Interviewer: The target is a hemerythrin-like domain-containing protein from Terasakiella: MFIELTPEYMLGIEAIDEQHLKICEWINTLHDHSQKDLNPNKITETLNNLAEYTQKHFSYEEKIMFKYKLPGLAEHIKQHREFFIILEAMMDEYLMLEEEEAKPFTNRLLNFLQEWLLDHIMKEDMKIRDVMTD

The starting nanobody, numbered sequentially along its chain, is: QVQLQESGGGLVQAGGSLRLSCAASGSISSFNVMGWYRQAPGKEREFVATITSRGSTKYADSVKGRFTISRDNAKNTVYLQMNSLKPEDTAVYYCAVGLGGGFRSPSRADYWGQGTQVTVSS

Designer: Every structure and outcome here is a computed prediction, not a measurement.

Interviewer: The first mutant carries Asn32→Ile in the binder's CDR1. With no reliable starting pose, Asn32 has no known partner. Is this likely to harm binding?

Designer: Yes, likely harmful. The pose stays uncertain, so no contact explains why.

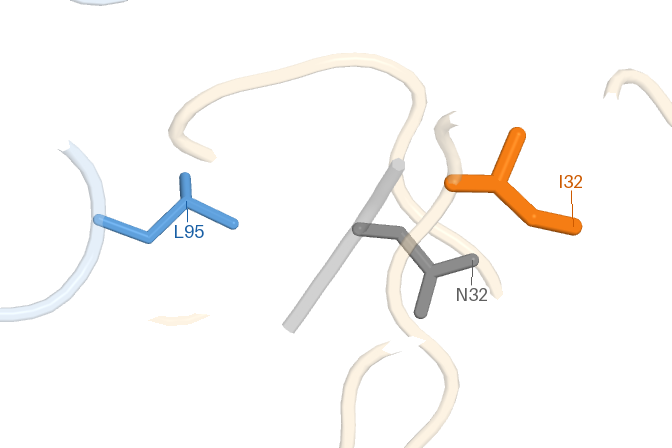
Binder Asn32→Ile near target Leu95, with the old side chain gray, the new one orange and target residues blue. Dashes in these pictures mark polar contacts in a single prediction; the text follows the consensus of the predictions, so the two can differ.

Interviewer: Would Gly100→Phe, at an equally unplaced position in CDR3, compromise the binder's hold?

Designer: Yes, it probably would. Again no dependable pose emerges. A large ring might crowd the loop, but that is conjecture.

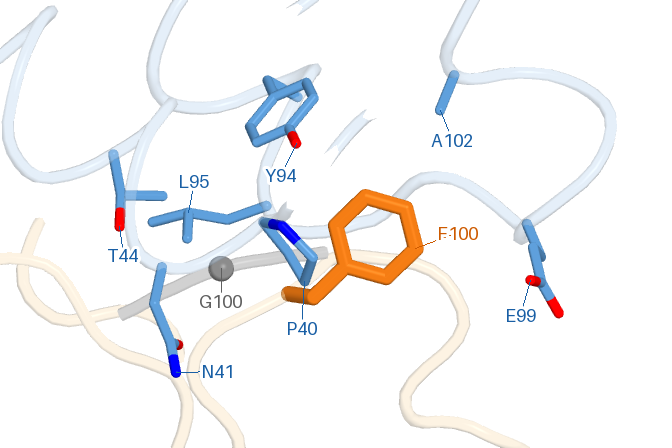
Gly100→Phe, with target residues including Pro40, Thr44 and Tyr94.

Interviewer: Arg104, also in CDR3, has no assignable contacts. With Arg104→Phe, how would the binder fare against the baseline, the best design so far?

Designer: Likely on par. Trading the charge for a ring leaves the docking unresolved, and arginine stays.

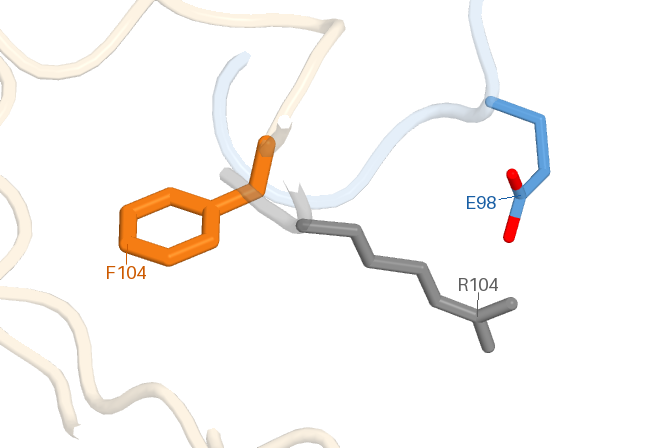
Arg104→Phe beside target Glu98.

Interviewer: Back at the unplaced Gly100, is Gly100→Ser an upgrade or a downgrade?

Designer: Neither; a predicted sideways move, still without a trustworthy pose. Given the phenylalanine result, this position may tolerate small side chains better than bulky ones. Glycine remains.

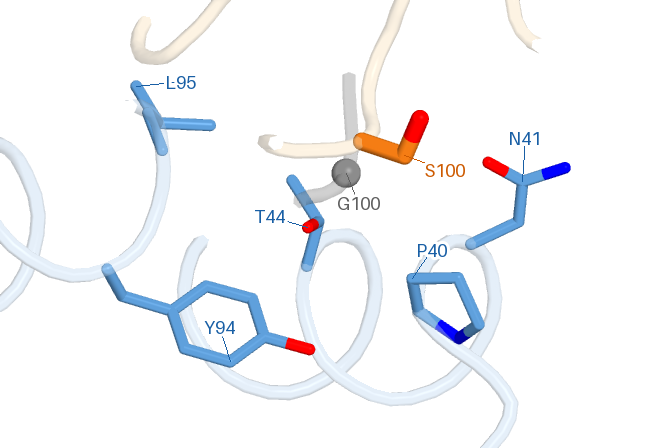
Gly100→Ser, with target residues including Pro40, Asn41 and Thr44.

Interviewer: Gly102 in CDR3 has no established partner either. True or false: Gly102→Arg would cost some binding.

Designer: True, in the prediction. The loop may need glycine's flexibility, though the geometry is too uncertain to tell.

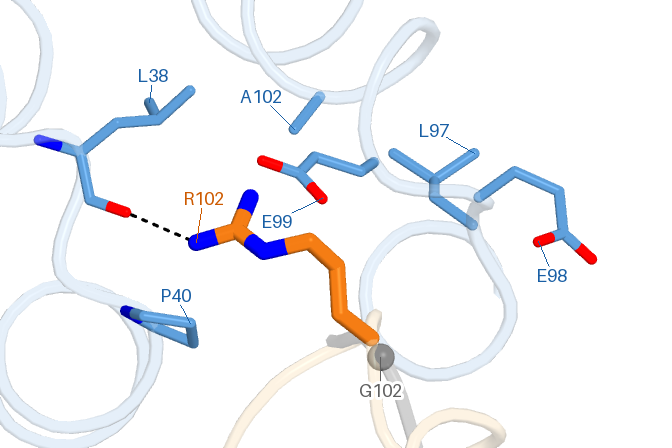
Gly102→Arg, with target residues including Leu97, Glu98 and Glu99.

Interviewer: Is Asp110→Leu, late in CDR3 and with no known contacts to start from, likely to be harmful?

Designer: Yes, likely so. Leucine lacks aspartate's charge and hydrogen-bonding side chain, but without a credible pose I can't tie the loss to an interaction.

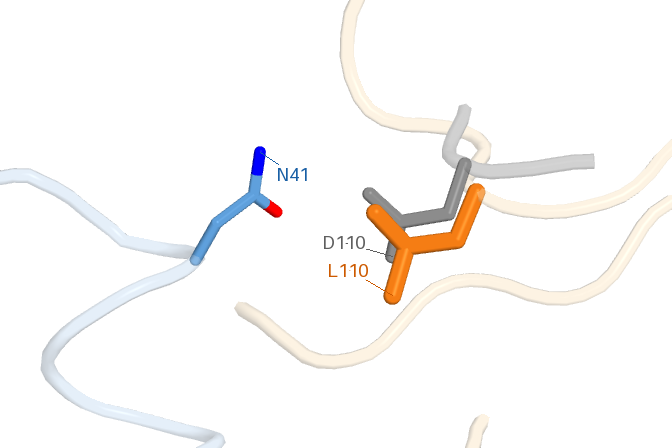
Asp110→Leu near target Asn41.

Interviewer: In CDR2, Thr52's partners are likewise undetermined. Would Thr52→His loosen the hold?

Designer: Yes, probably. The ring may be too large for this spot, although the mutant's placement is also unsettled.

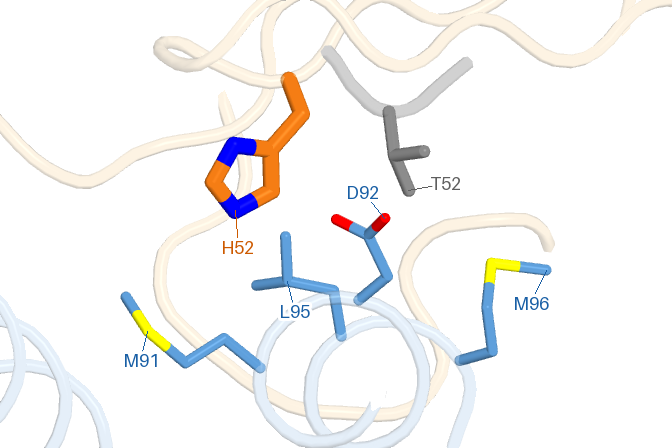
Thr52→His, with target Met91, Asp92, Leu95 and Met96.

Interviewer: Were the binder to carry Ala109→Val, at another CDR3 position without defined contacts, how would it fare?

Designer: Likely better, and this becomes the baseline. A pose now emerges, yet Val109 makes no consistent contact with the target. The branched side chain may help indirectly by steadying CDR3.

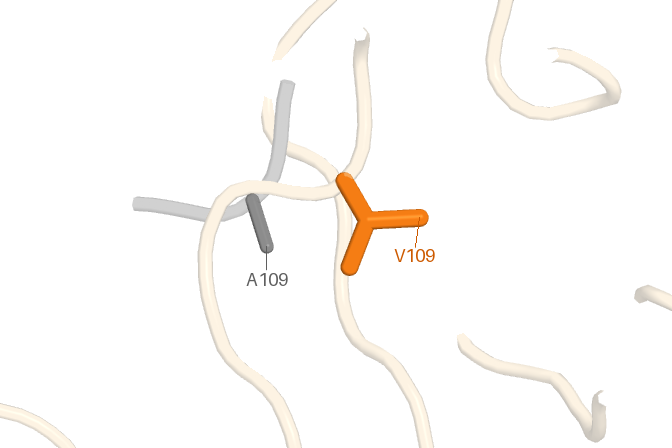
Ala109→Val, with no target residue close enough to draw.

Interviewer: In that pose, Ser56 of CDR2 hydrogen-bonds to the target's Asp92. Is Ser56→Tyr an upgrade or a downgrade?

Designer: A large predicted downgrade, and the pose becomes unreliable again. Tyrosine keeps a hydroxyl but holds it much farther from the backbone, so it probably cannot fit where serine meets the carboxylate.

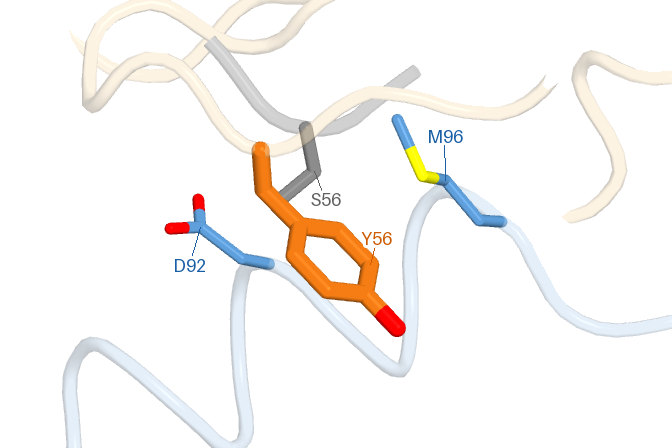
Ser56→Tyr, with target Asp92 and Met96.

Interviewer: Gly101 in CDR3 only grazes the target's Pro40, Thr44, Tyr94, Leu95 and Leu97. True or false: Gly101→Pro would cost binding.

Designer: False; predicted binding improves greatly, and proline joins Val109 in the baseline. Pro101 nestles against the target's Pro40, Tyr94, Leu97 and Ala102. Its ring plausibly fills this hydrophobic pocket while stiffening the loop.

Other contacts shift too. The binder's Ser29 and Arg108 gain hydrogen bonds to target Asn48 and Asn41, respectively. Binder Phe31 leaves Thr44 and Leu95 for Ala51, and binder Thr52 loses Leu95.

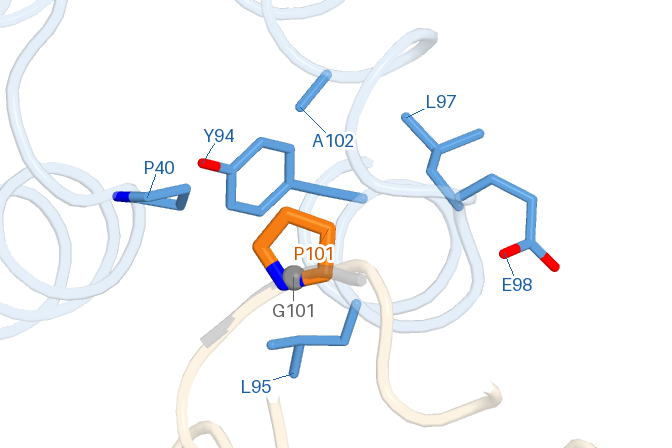
Gly101→Pro, with target residues including Pro40, Tyr94, Leu97 and Ala102.

Interviewer: Thr57 in CDR2 just brushes target Met96. Is Thr57→Val likely to hurt?

Designer: No, likely neutral. Valine is similar in shape and touches Met96 just as lightly, so the hydroxyl seems to matter little. Threonine stays.

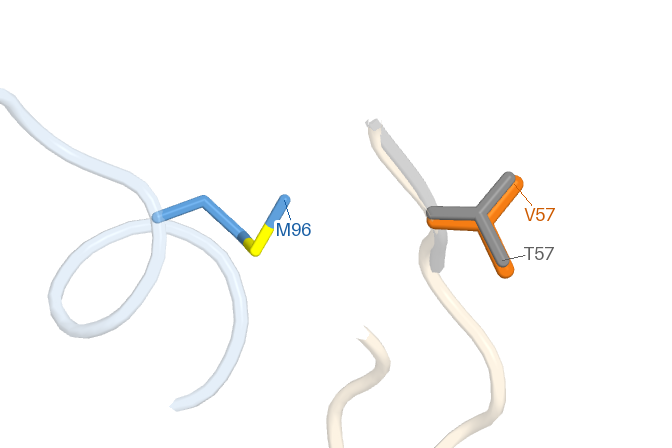
Thr57→Val beside target Met96.

Interviewer: Ser105 in CDR3 has no lasting contact with the target. Would Ser105→Asn compromise the hold?

Designer: Unlikely; the hold probably stays the same, so serine is kept. Asn105 does hydrogen-bond to target Glu99, but such a bond may merely replace one with water.

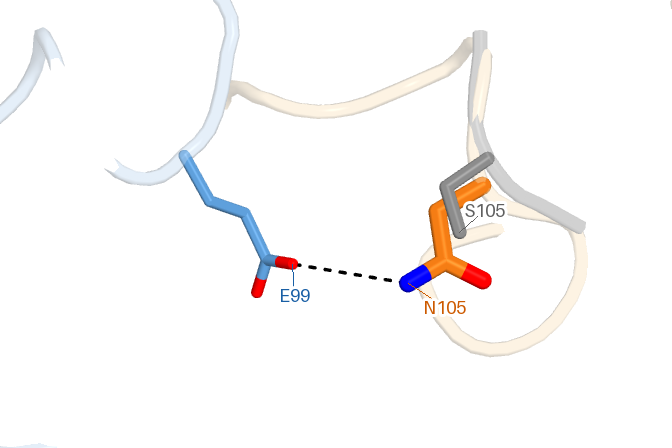
Ser105→Asn beside target Glu99.

Interviewer: Arg54 in CDR2 lies against the target's helical Glu88, Ala89 and Asp92. How would the binder fare with Arg54→His?

Designer: Likely level with the baseline, which stands. Of those partners, His54 keeps only Asp92. Binder Ser56 gains contact with Met96, while Ser29 loses its bond to Asn48 and Phe31 loses Ala51. Arginine's reach and charge appear dispensable, even beside acidic residues.

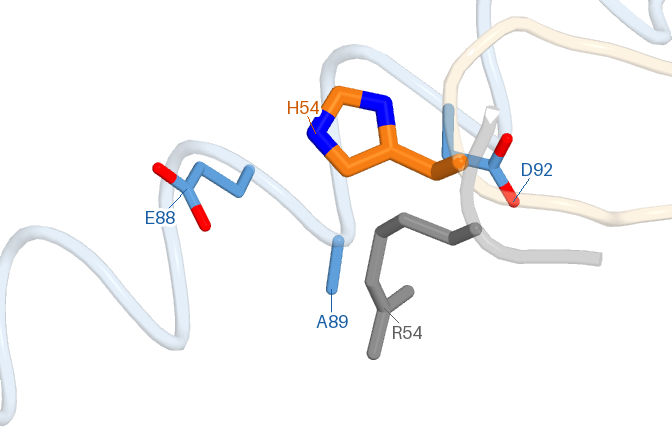
Arg54→His, with target Glu88, Ala89 and Asp92.

Interviewer: Phe31 in CDR1 rests on target Asn48, Ala51 and Met91. Is Phe31→Tyr an upgrade or a downgrade?

Designer: Neither, by prediction, and phenylalanine remains. Tyr31 keeps Asn48 and Met91 but not Ala51, and the hydrogen bonds from binder Ser29 to Asn48 and Arg108 to Asn41 disappear. Either ring seems to supply the packing that matters.

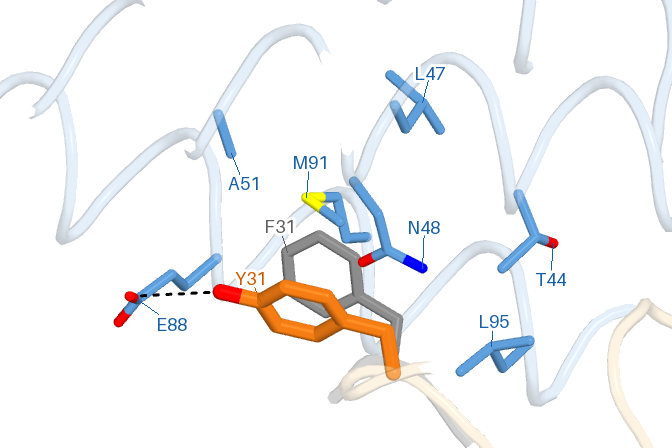
Phe31→Tyr, with target residues including Asn48, Ala51 and Met91.

Interviewer: Leu99 in CDR3 makes a backbone hydrogen bond to target Thr44. True or false: Leu99→Val would cost binding.

Designer: True, a loss is predicted. Val99 touches Pro40, Asn41 and Thr44, but the backbone bond is gone. So are the bonds from binder Arg108 and Asp110 to Asn41, and Phe31's contact with Ala51. Branching close to the backbone may shift the loop, at a price the new packing cannot repay.

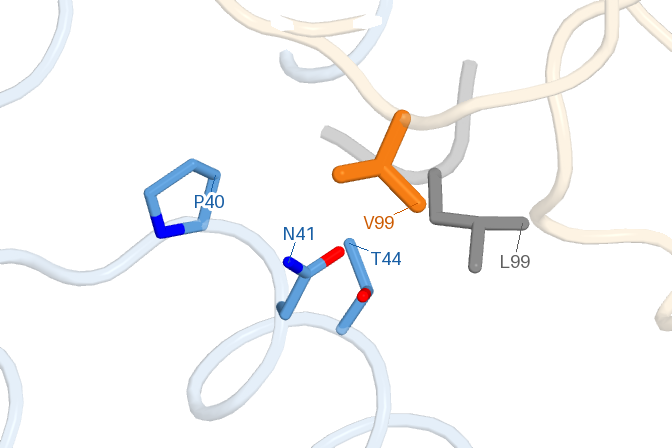
Leu99→Val, with target Pro40, Asn41 and Thr44.

Interviewer: Ser30 in CDR1 makes only glancing contact with target Asn48. Is Ser30→Arg likely to be harmful?

Designer: No, likely beneficial, and it enters the baseline. Arg30 forms a salt bridge with target Glu88, lies against Phe84 and hydrogen-bonds to Asn48 through its backbone. Neighbouring Phe31 also gains target Leu87. Arginine probably suits this spot because its long stem can cover a hydrophobic surface while its tip reaches an acid.

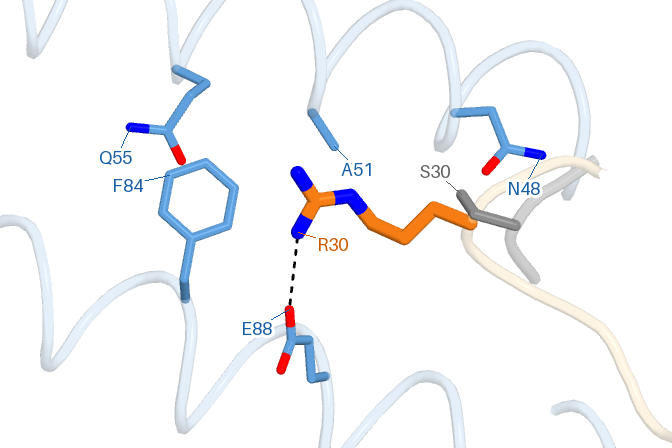
Ser30→Arg, with target residues including Asn48, Phe84 and Glu88.

Interviewer: Thr50 in CDR2 sits against target Met96. Would Thr50→Trp compromise the hold?

Designer: Yes, likely, so threonine stays. Trp50 finds no stable contact with the target, and a new backbone hydrogen bond from binder Gly100 to Asn41 doesn't compensate. The indole is presumably too big to settle against Met96.

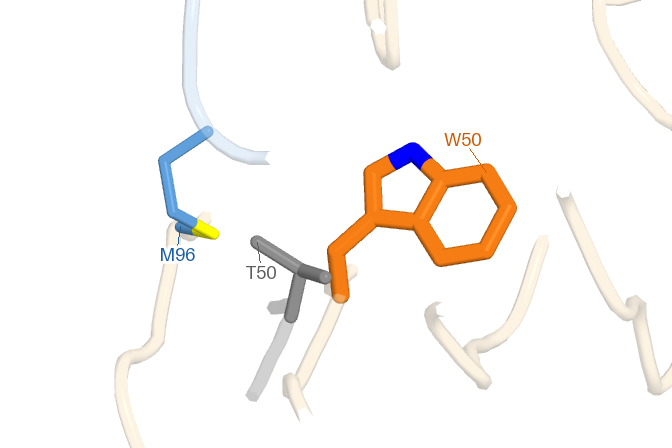
Thr50→Trp near target Met96.

Interviewer: Which design comes out best overall?

Designer: The one combining Ala109→Val, Gly101→Pro and Ser30→Arg. It is predicted to bind far better than the start, with moderate confidence in its interface: QVQLQESGGGLVQAGGSLRLSCAASGSISRFNVMGWYRQAPGKEREFVATITSRGSTKYADSVKGRFTISRDNAKNTVYLQMNSLKPEDTAVYYCAVGLGPGFRSPSRVDYWGQGTQVTVSS

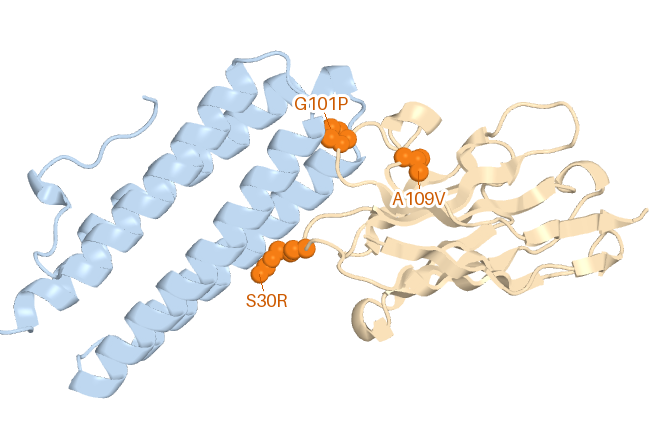
The final complex, with the target pale blue, the binder pale orange and side chains differing from the start as orange spheres.

Interviewer: What does this target want from a binder?

Designer: The predictions favor compact hydrophobic packing bordered by polar contacts. In CDR3, that means proline at 101 among the target's Pro40, Tyr94, Leu97 and Ala102, with valine at 109 as likely indirect support. Leu99 and Gly102 make backbone bonds to target Thr44 and Leu97, and Asp110 bonds to Asn41. Arg104 and Arg108 pair with Glu98 and Glu99, though Arg104's importance is uncertain.

In CDR1, they favor arginine at 30 for the target's Glu88 and Phe84, and an aromatic ring at 31 against Asn48 and Met91. In CDR2, they favor small hydroxyl-bearing residues: Thr50 against target Met96, and Thr52 and Ser56 bonding to Asp92. Positions 54, 57 and 105 tolerate the replacements tried.

They argue against bulk at 50, 52 and especially 56, and against valine at 99. Isoleucine at 32, phenylalanine at 100, arginine at 102 and leucine at 110 also look unfavorable, though those results, like the one at 52, come without a reliable pose.